The target is a bacterial endonuclease IV, a DNA repair enzyme, and the binder is a nanobody.

Target sequence: MKYVGAHVSASGGLANAAIRAAEIEATAFALFTKNQRQWRAAPLSDETIAEFKAACEKYHFGPGQILPHDSYLINLGHPVEEALEKSRDAFIDEMTRCQQLGLTLLNFHPGSHLQQIPEEECLARIAESINIALAKTEGVTAVIENTAGQGSNLGFKFEHLAAIIDGVGR

Starting nanobody: QVQLQESGGGLVQPGGSLRLSCIASGRTDGILFTGWFRQVPGKERTFVSGIDNDDGDTYYVNSVKGRFTISRDRAKNTVYLQMNSLKPEDTAVYYCAAAGTGVGYDYWGQGTQVTVSS

Structure prediction before any mutation:
Amino acid sequence: MKYVGAHVSASGGLANAAIRAAEIEATAFALFTKNQRQWRAAPLSDETIAEFKAACEKYHFGPGQILPHDSYLINLGHPVEEALEKSRDAFIDEMTRCQQLGLTLLNFHPGSHLQQIPEEECLARIAESINIALAKTEGVTAVIENTAGQGSNLGFKFEHLAAIIDGVGR
Amino acid sequence: QVQLQESGGGLVQPGGSLRLSCIASGRTDGILFTGWFRQVPGKERTFVSGIDNDDGDTYYVNSVKGRFTISRDRAKNTVYLQMNSLKPEDTAVYYCAAAGTGVGYDYWGQGTQVTVSS
Repeated sequence: MKYVGAHVSASGGLANAAIRAAEIEATAFALFTKNQRQWRAAPLSDETIAEFKAACEKYHFGPGQILPHDSYLINLGHPVEEALEKSRDAFIDEMTRCQQLGLTLLNFHPGSHLQQIPEEECLARIAESINIALAKTEGVTAVIENTAGQGSNLGFKFEHLAAIIDGVGR
Repeated sequence: QVQLQESGGGLVQPGGSLRLSCIASGRTDGILFTGWFRQVPGKERTFVSGIDNDDGDTYYVNSVKGRFTISRDRAKNTVYLQMNSLKPEDTAVYYCAAAGTGVGYDYWGQGTQVTVSS
């Protein structure tokens, strides 16, 4: 089965993403499970989770048809240790939200070395960040998004992707 | 788009102080991080300090911790870098930069020269 998806807004509740995807006759969709420009969001309520799952069932979106994306704030290779720890905690929260919603994928940007550490060190930090998050969650695959080759961003060459995958224990 | 303009560079003796300013204009409501980078001739720009637009947390590379302070005046759309106890190795062109849609810095100012010399 082949699917055609769009990124849709979850404004007014996560269930609205599935409804909006169905309204445009999409067969897959992407969303943010919380505000992509804020570190913190309220934990998902049981009601929110139930409404989301019901909408996905009603409109026939299985977990393989839904691709959540992590926050723009997260840098899993950050050269400053305090910022790296903050990003790691936020990424674990992103993975946990996906798990609670019955989602099996999370799309993310690997990170940026900010010209402060060598690319190899940044790639190792990204791999470790992924390993930490996978150890604390179940059933969610971290999907590496190939990024544009801009400045200190990583993940735009196949060599970058291979290095991260080699560093991940899964 | 976002436009950034630095000011406050100059010549100062070792141990002295300078305060850099970065005024942002345009679509500033989308900025995730504002930071300072510095560049010595023949080398790449390197991150110095940053401030998080969401919660105001500040970050510093180890070489400047305790000497430099980044701060923000939201009303003036201005970010400052207070540089104290300046050393000759702090001599560089300092660039203000902003991150808008990811963790890489997309917007850059023109740079302002800081020279620490006796």

Numbering runs sequentially along each chain, without an antibody scheme. All structures here are models, and every effect on binding is calculated rather than measured.

The nanobody sits mainly on target loops. CDR1 lies against the target's Arg37, Trp39, Tyr72 and Leu73, while CDR2 meets Trp39 and surrounds the helical Lys86 with aspartates. CDR3 reaches Asn75, Gly111 and Asn153, and framework Phe47 rests on Val80 and Leu114. Below, changed residues belong to the nanobody and their partners to the target.

Round 1 makes G30W+D54W. Gly30 hydrogen-bonds to Arg37 through its backbone, and Asp54 lies against Gln38 and Trp39, bonding to the latter's backbone. The variant is predicted to bind much more weakly. It has no reliable pose, and either bulky ring could be crowding this loop.

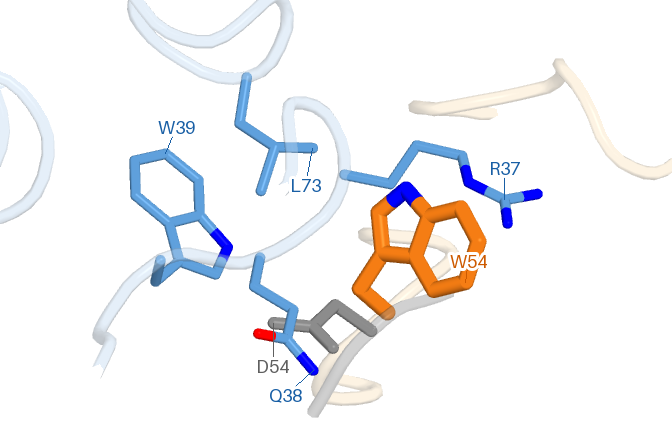
D54W near target Arg37, Gln38 and Trp39, with the old side chain gray, the new one orange and the target blue. Here and below, any dashes link polar atoms that lie close in one sampled model; the discussion ignores those that don't recur across predictions.

Round 2, D54E+G102M, lengthens that aspartate and replaces a glycine grazing Tyr72. The pair is predicted to diminish binding sharply, leaving the placement uncertain. Glutamate keeps the charge, so reach may matter at 54, though methionine could equally be responsible.

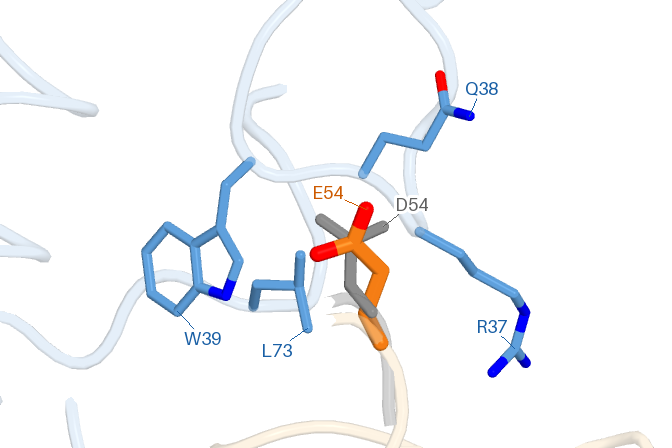
D54E beside target Gln38 and Trp39.

Round 3 tests D52V alone. Asp52 touches and hydrogen-bonds to Trp39 and forms a salt bridge with Lys86. Far weaker binding is predicted, with no dependable pose. Valine probably gives up the polar bonds while offering too little surface in exchange.

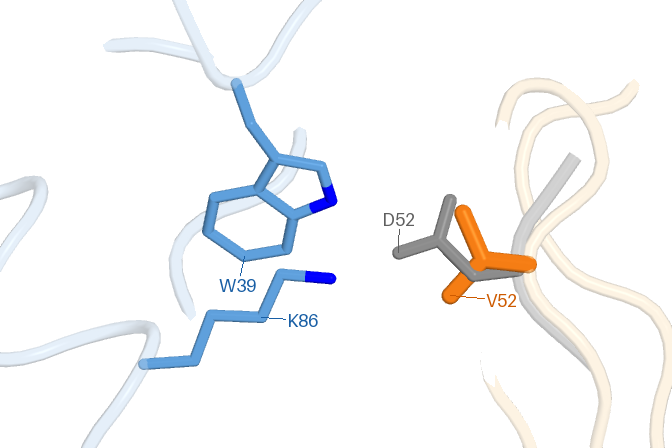
D52V laid onto the earlier pose, with target Trp39 and Lys86.

In round 4, L32F replaces a leucine nestled against Arg37, Tyr72 and Leu73. This is predicted to diminish binding greatly, and the complex becomes ill-defined. Both residues are hydrophobic, which suggests that leucine's shape matters.

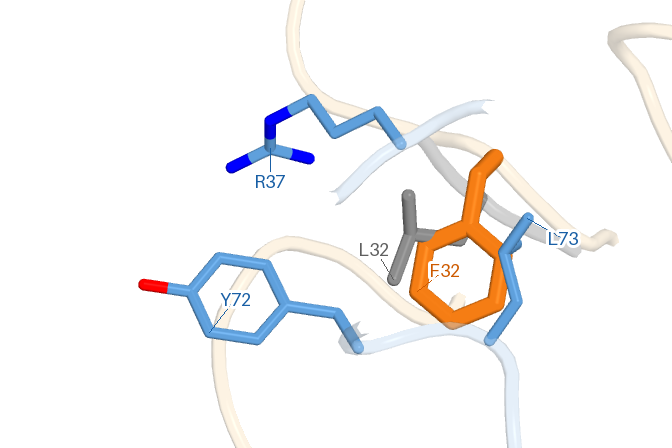
L32F on the earlier pose, among target Arg37, Tyr72 and Leu73.

Round 5 combines D55W+Y59F+T101I+D106Q. Asp55 pairs with Lys86, and Tyr59 hydrogen-bonds to that lysine while covering Val80 and Ala83. Thr101 and Asp106 only brush Tyr72 and Gln150, respectively. The design is predicted to bind far more weakly. No convincing pose emerges, perhaps because Lys86 loses polar partners.

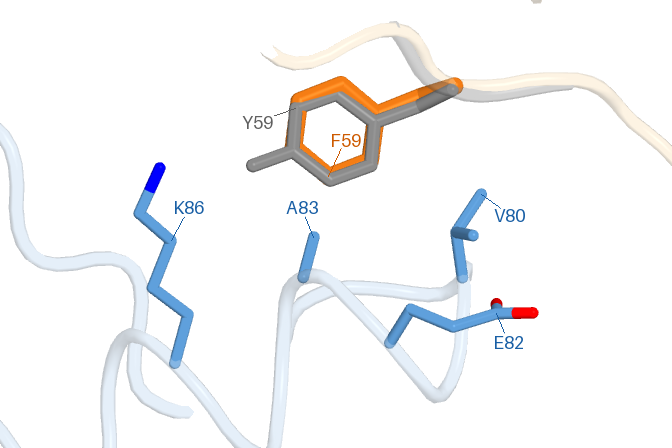
Y59F on the earlier pose, near target Val80, Ala83 and Lys86.

Round 6 is L32G+D54N+Y59V+G100D, altering the contacts of Leu32, Asp54 and Tyr59 along with Gly100, whose backbone bonds to Arg37. Together they are predicted to diminish binding severely. The pose is unresolved, and lost hydrophobic surface at 32 and 59 is one possible cause.

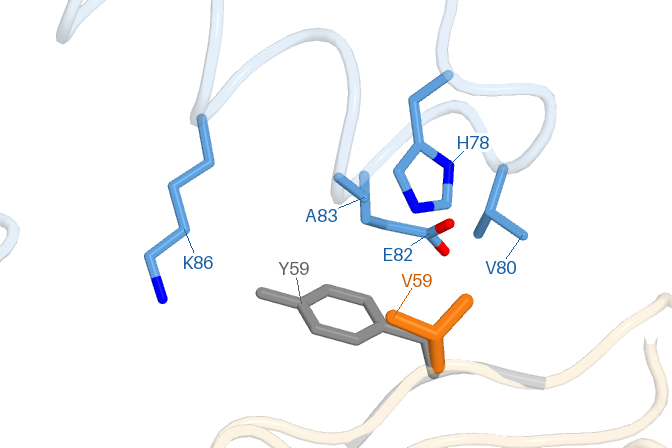
Y59V on the earlier pose, near target Val80, Ala83 and Lys86.

Round 7 introduces I31W at a CDR1 position with no lasting target contact. It is predicted to boost binding and joins the current lead. Tryptophan makes no steady contact either, so the interface does not explain the gain.

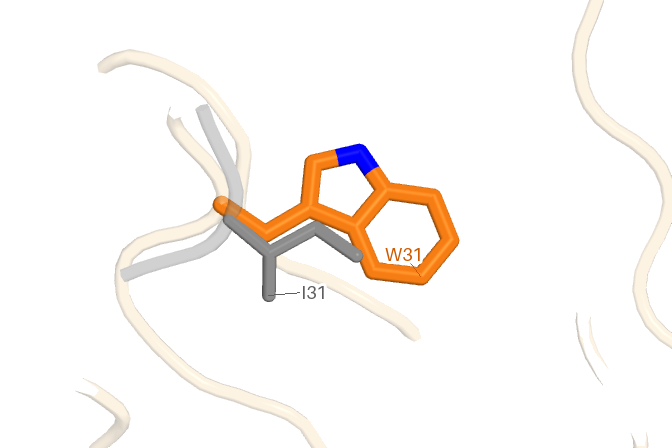
I31W, with no target residue close enough to draw.

Round 8, D57L, removes a salt bridge to Lys86. The variant is predicted to bind much more weakly and lacks a settled pose. Leucine is similar in size but uncharged, which points to the value of an acid here.

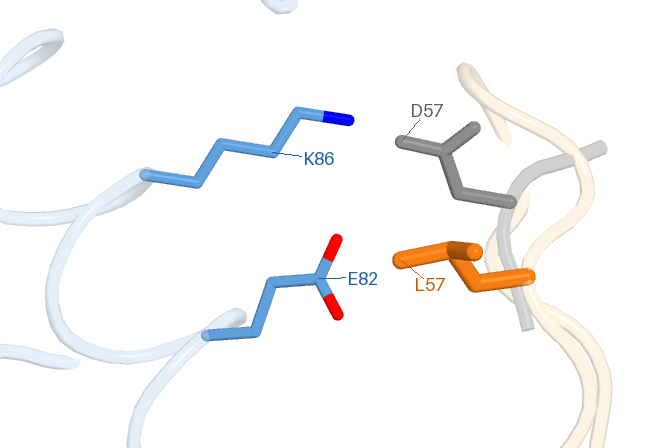
D57L near target Glu82 and Lys86.

Round 9 brings F33Y+G104T. Phe33 rests on Leu73, and the Gly104 backbone bonds to Asn153. The pair is predicted to bind more tightly and becomes the current lead. Tyr33 keeps its contact and adds a hydrogen bond to the Leu73 backbone, while Thr104 touches Gln150 and Asn153 and bonds to the latter. Either new hydroxyl could be helping.

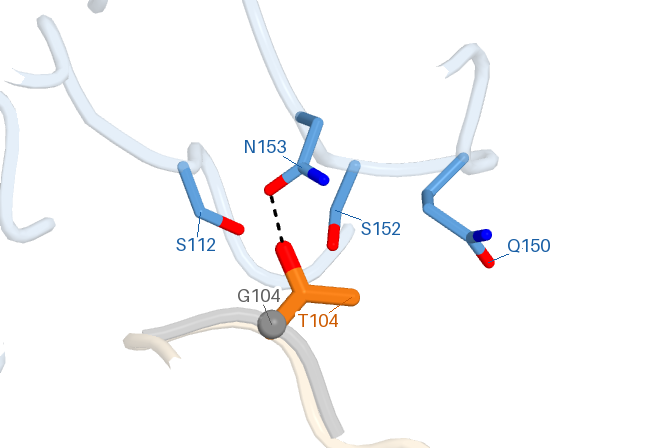
G104T beside target Gln150 and Asn153.

Round 10 applies G30D+D52Y+V103P+Y105W. Gly30 bonds to Arg37, Asp52 engages Trp39 and Lys86, Val103 touches Asn75 and Gly111, and Tyr105 lies on Leu114. The set is predicted to boost binding, and all four changes carry forward.

Asp30 preserves the backbone bond, and Tyr52 trades polar bonds for packing against Trp39 and Lys86. Pro103 extends its position's contacts to His109 and Ser112, and Thr101 settles onto Tyr72. However, Trp105 only skims Leu114, and the hydrogen bonds from Tyr33 and Thr104 disappear. Broader packing and a stiffer CDR3 may outweigh these losses, but no single change can be credited.

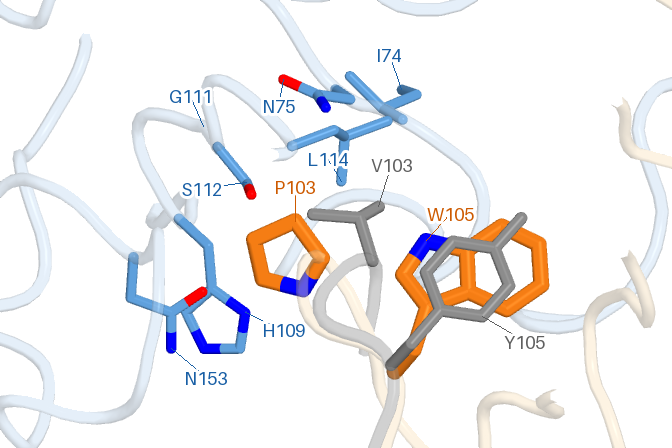
V103P and Y105W near target Asn75, His109, Gly111, Ser112 and Leu114.

Round 11 tries D30T, where the Asp30 backbone bonds to Arg37. Predicted binding is essentially unchanged, so the current lead stays. Threonine makes the same bond, suggesting that the charge is dispensable.

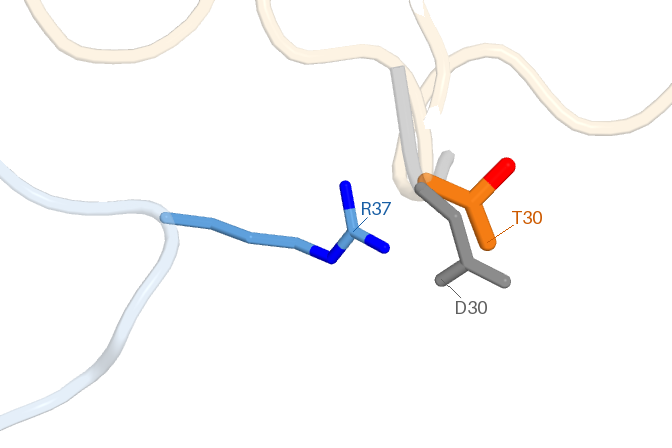
D30T beside target Arg37.

Round 12, L32Y+D54L, revisits the leucine against Arg37, Tyr72 and Leu73 and the aspartate bonded to Trp39. It is predicted to bind far more weakly, without a trustworthy pose. A ring at 32 may again fit poorly, and leucine at 54 has no side-chain hydrogen bond to offer.

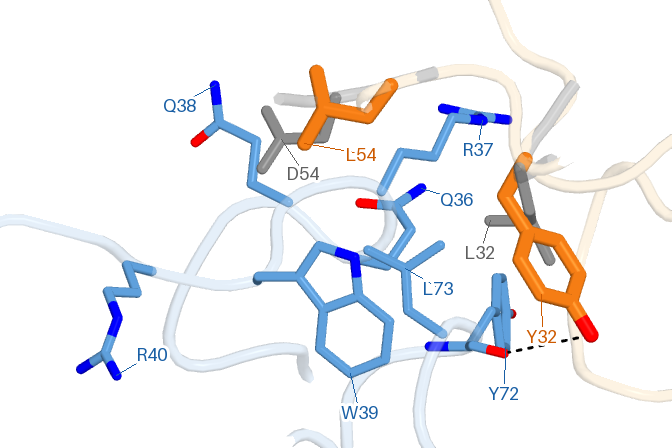
L32Y and D54L with target Arg37, Gln38, Trp39, Tyr72 and Leu73.

Round 13 makes Y52E+G102R. Tyr52 lies against Trp39 and Lys86, while Gly102 lightly touches Tyr72 and His109. These changes are predicted to diminish binding markedly. Glu52 restores the hydrogen bond to Trp39 and the salt bridge to Lys86, but Arg102 finds no steady partner. CDR3 also shifts: Thr101 leaves Tyr72 and takes over the Arg37 bond from Gly100, and Pro103 exchanges Gly111 for Tyr72. That rearrangement or the missing ring may cost more than the salt bridge returns.

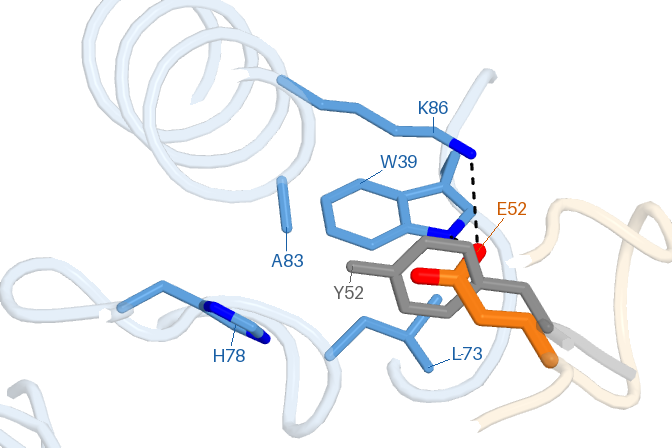
Y52E with target Trp39 and Lys86.

In round 14, T104N replaces a threonine now only marginally touching Gln150 and Asn153. The variant is predicted to bind about as tightly, and is not kept. Asparagine bonds to the Gln150 backbone and contacts Asn153, so an added hydrogen bond here seems to bring little.

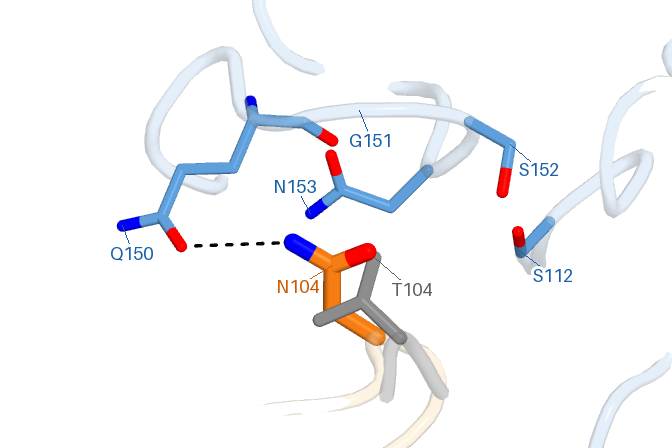
T104N near target Gln150 and Asn153.

Round 15 combines Y33G+Y52F+Y59Q+T104E. Tyr33 grazes Leu73, Tyr52 meets Trp39 and Lys86, Tyr59 now covers His78, Val80 and Ala83, and Thr104 brushes Gln150 and Asn153. Much weaker binding is predicted, and no clear pose remains. Losing the rings at 33 and 59 is a plausible cause.

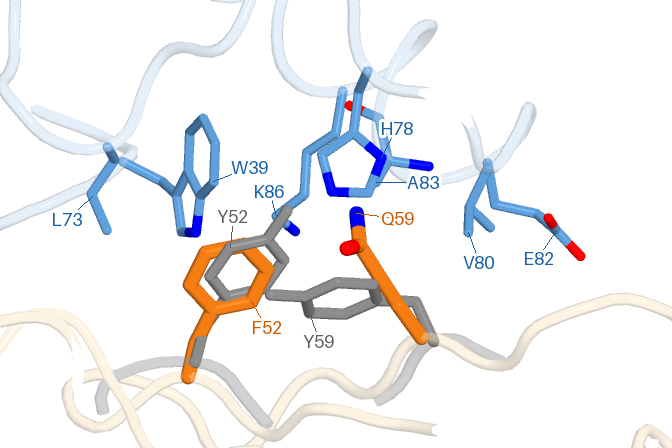
Y59Q and Y52F on the earlier pose, with target Trp39, His78, Val80, Ala83 and Lys86.

Round 16, Y33D+T101L, changes the light contact with Leu73 and the threonine against Tyr72. The pair is predicted to diminish binding steeply. The placement is doubtful, perhaps because aspartate brings charge into hydrophobic surroundings or leucine crowds Tyr72.

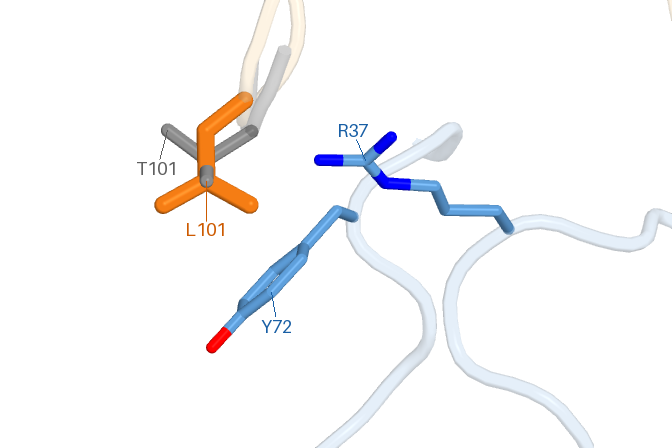
T101L near target Arg37 and Tyr72.

Round 17 is Y52M+D55M+Y59L+P103V. It replaces the tyrosines against Trp39 and Val80, an acid paired with Lys86, and the proline against Asn75 and Gly111. The design is predicted to bind much more weakly and has no credible pose. Valine was tolerated at 103 earlier, so suspicion falls more on CDR2.

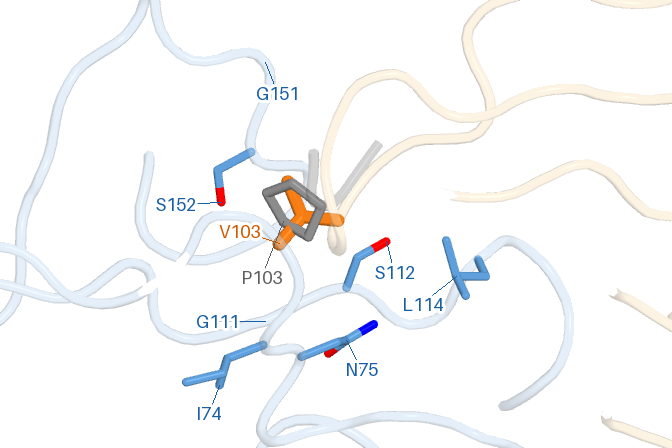
P103V near target Asn75, Gly111 and Ser112.

Round 18 makes D30Y+Y59R, where Asp30 bonds to Arg37 and Tyr59 covers His78, Val80 and Ala83. This is predicted to diminish binding heavily, with the pose undetermined. Arginine near Lys86 may be repelled, or tyrosine may be too large at 30.

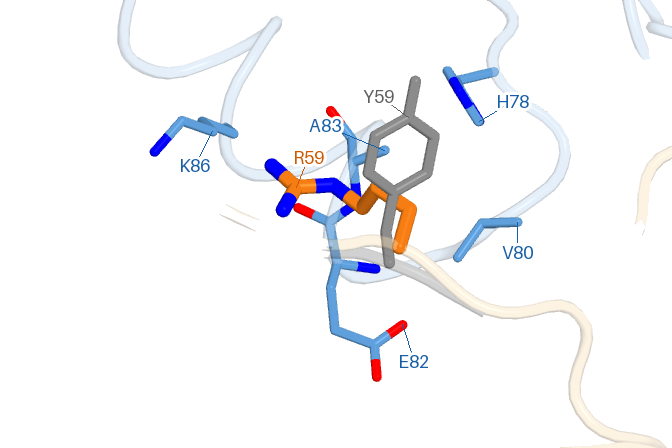
Y59R on the earlier pose, near target His78, Val80, Ala83 and Lys86.

The best design is the round 10 lead, G30D+I31W+F33Y+D52Y+V103P+G104T+Y105W. Its modelled interface is well defined, and it is predicted to bind far more tightly than the start.

Final nanobody: QVQLQESGGGLVQPGGSLRLSCIASGRTDDWLYTGWFRQVPGKERTFVSGIYNDDGDTYYVNSVKGRFTISRDRAKNTVYLQMNSLKPEDTAVYYCAAAGTGPTWDYWGQGTQVTVSS

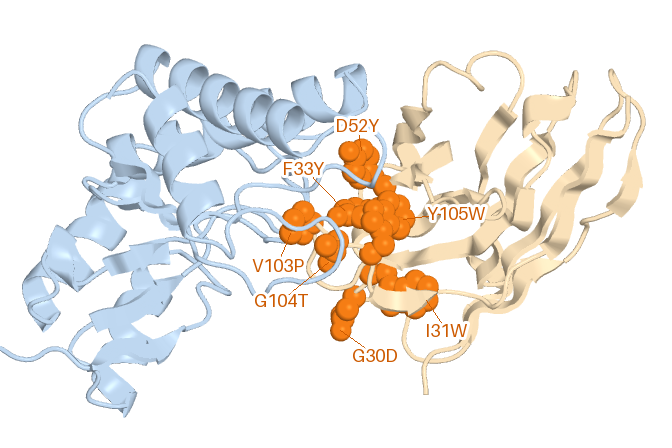
The final complex, with the target pale blue, the nanobody pale orange and changed side chains as orange spheres.

For this target, the predictions favor a nanobody with leucine at 32 against the target's Arg37, Tyr72 and Leu73, and acids facing Lys86, most clearly Asp57. They also favor keeping Asp54 at Trp39, Asp55 at Lys86 and Tyr59 over Val80, although these were only changed in combinations. Backbone bonds from positions 30 and 100 hold Arg37, with aspartate or threonine equally suitable at 30. The untested framework contacts persist, including Phe47 on Leu114 and Lys65 with Glu82.

The favored additions are Trp31 and, as parts of groups, a ring at 33 bearing a hydroxyl, Tyr52 against Trp39, Pro103 against Asn75 and Gly111, and a small, neutral polar residue at 104. The predictions argue against phenylalanine at 32, valine at 52 and leucine at 57, and more tentatively against rings at 30 or long side chains at 102.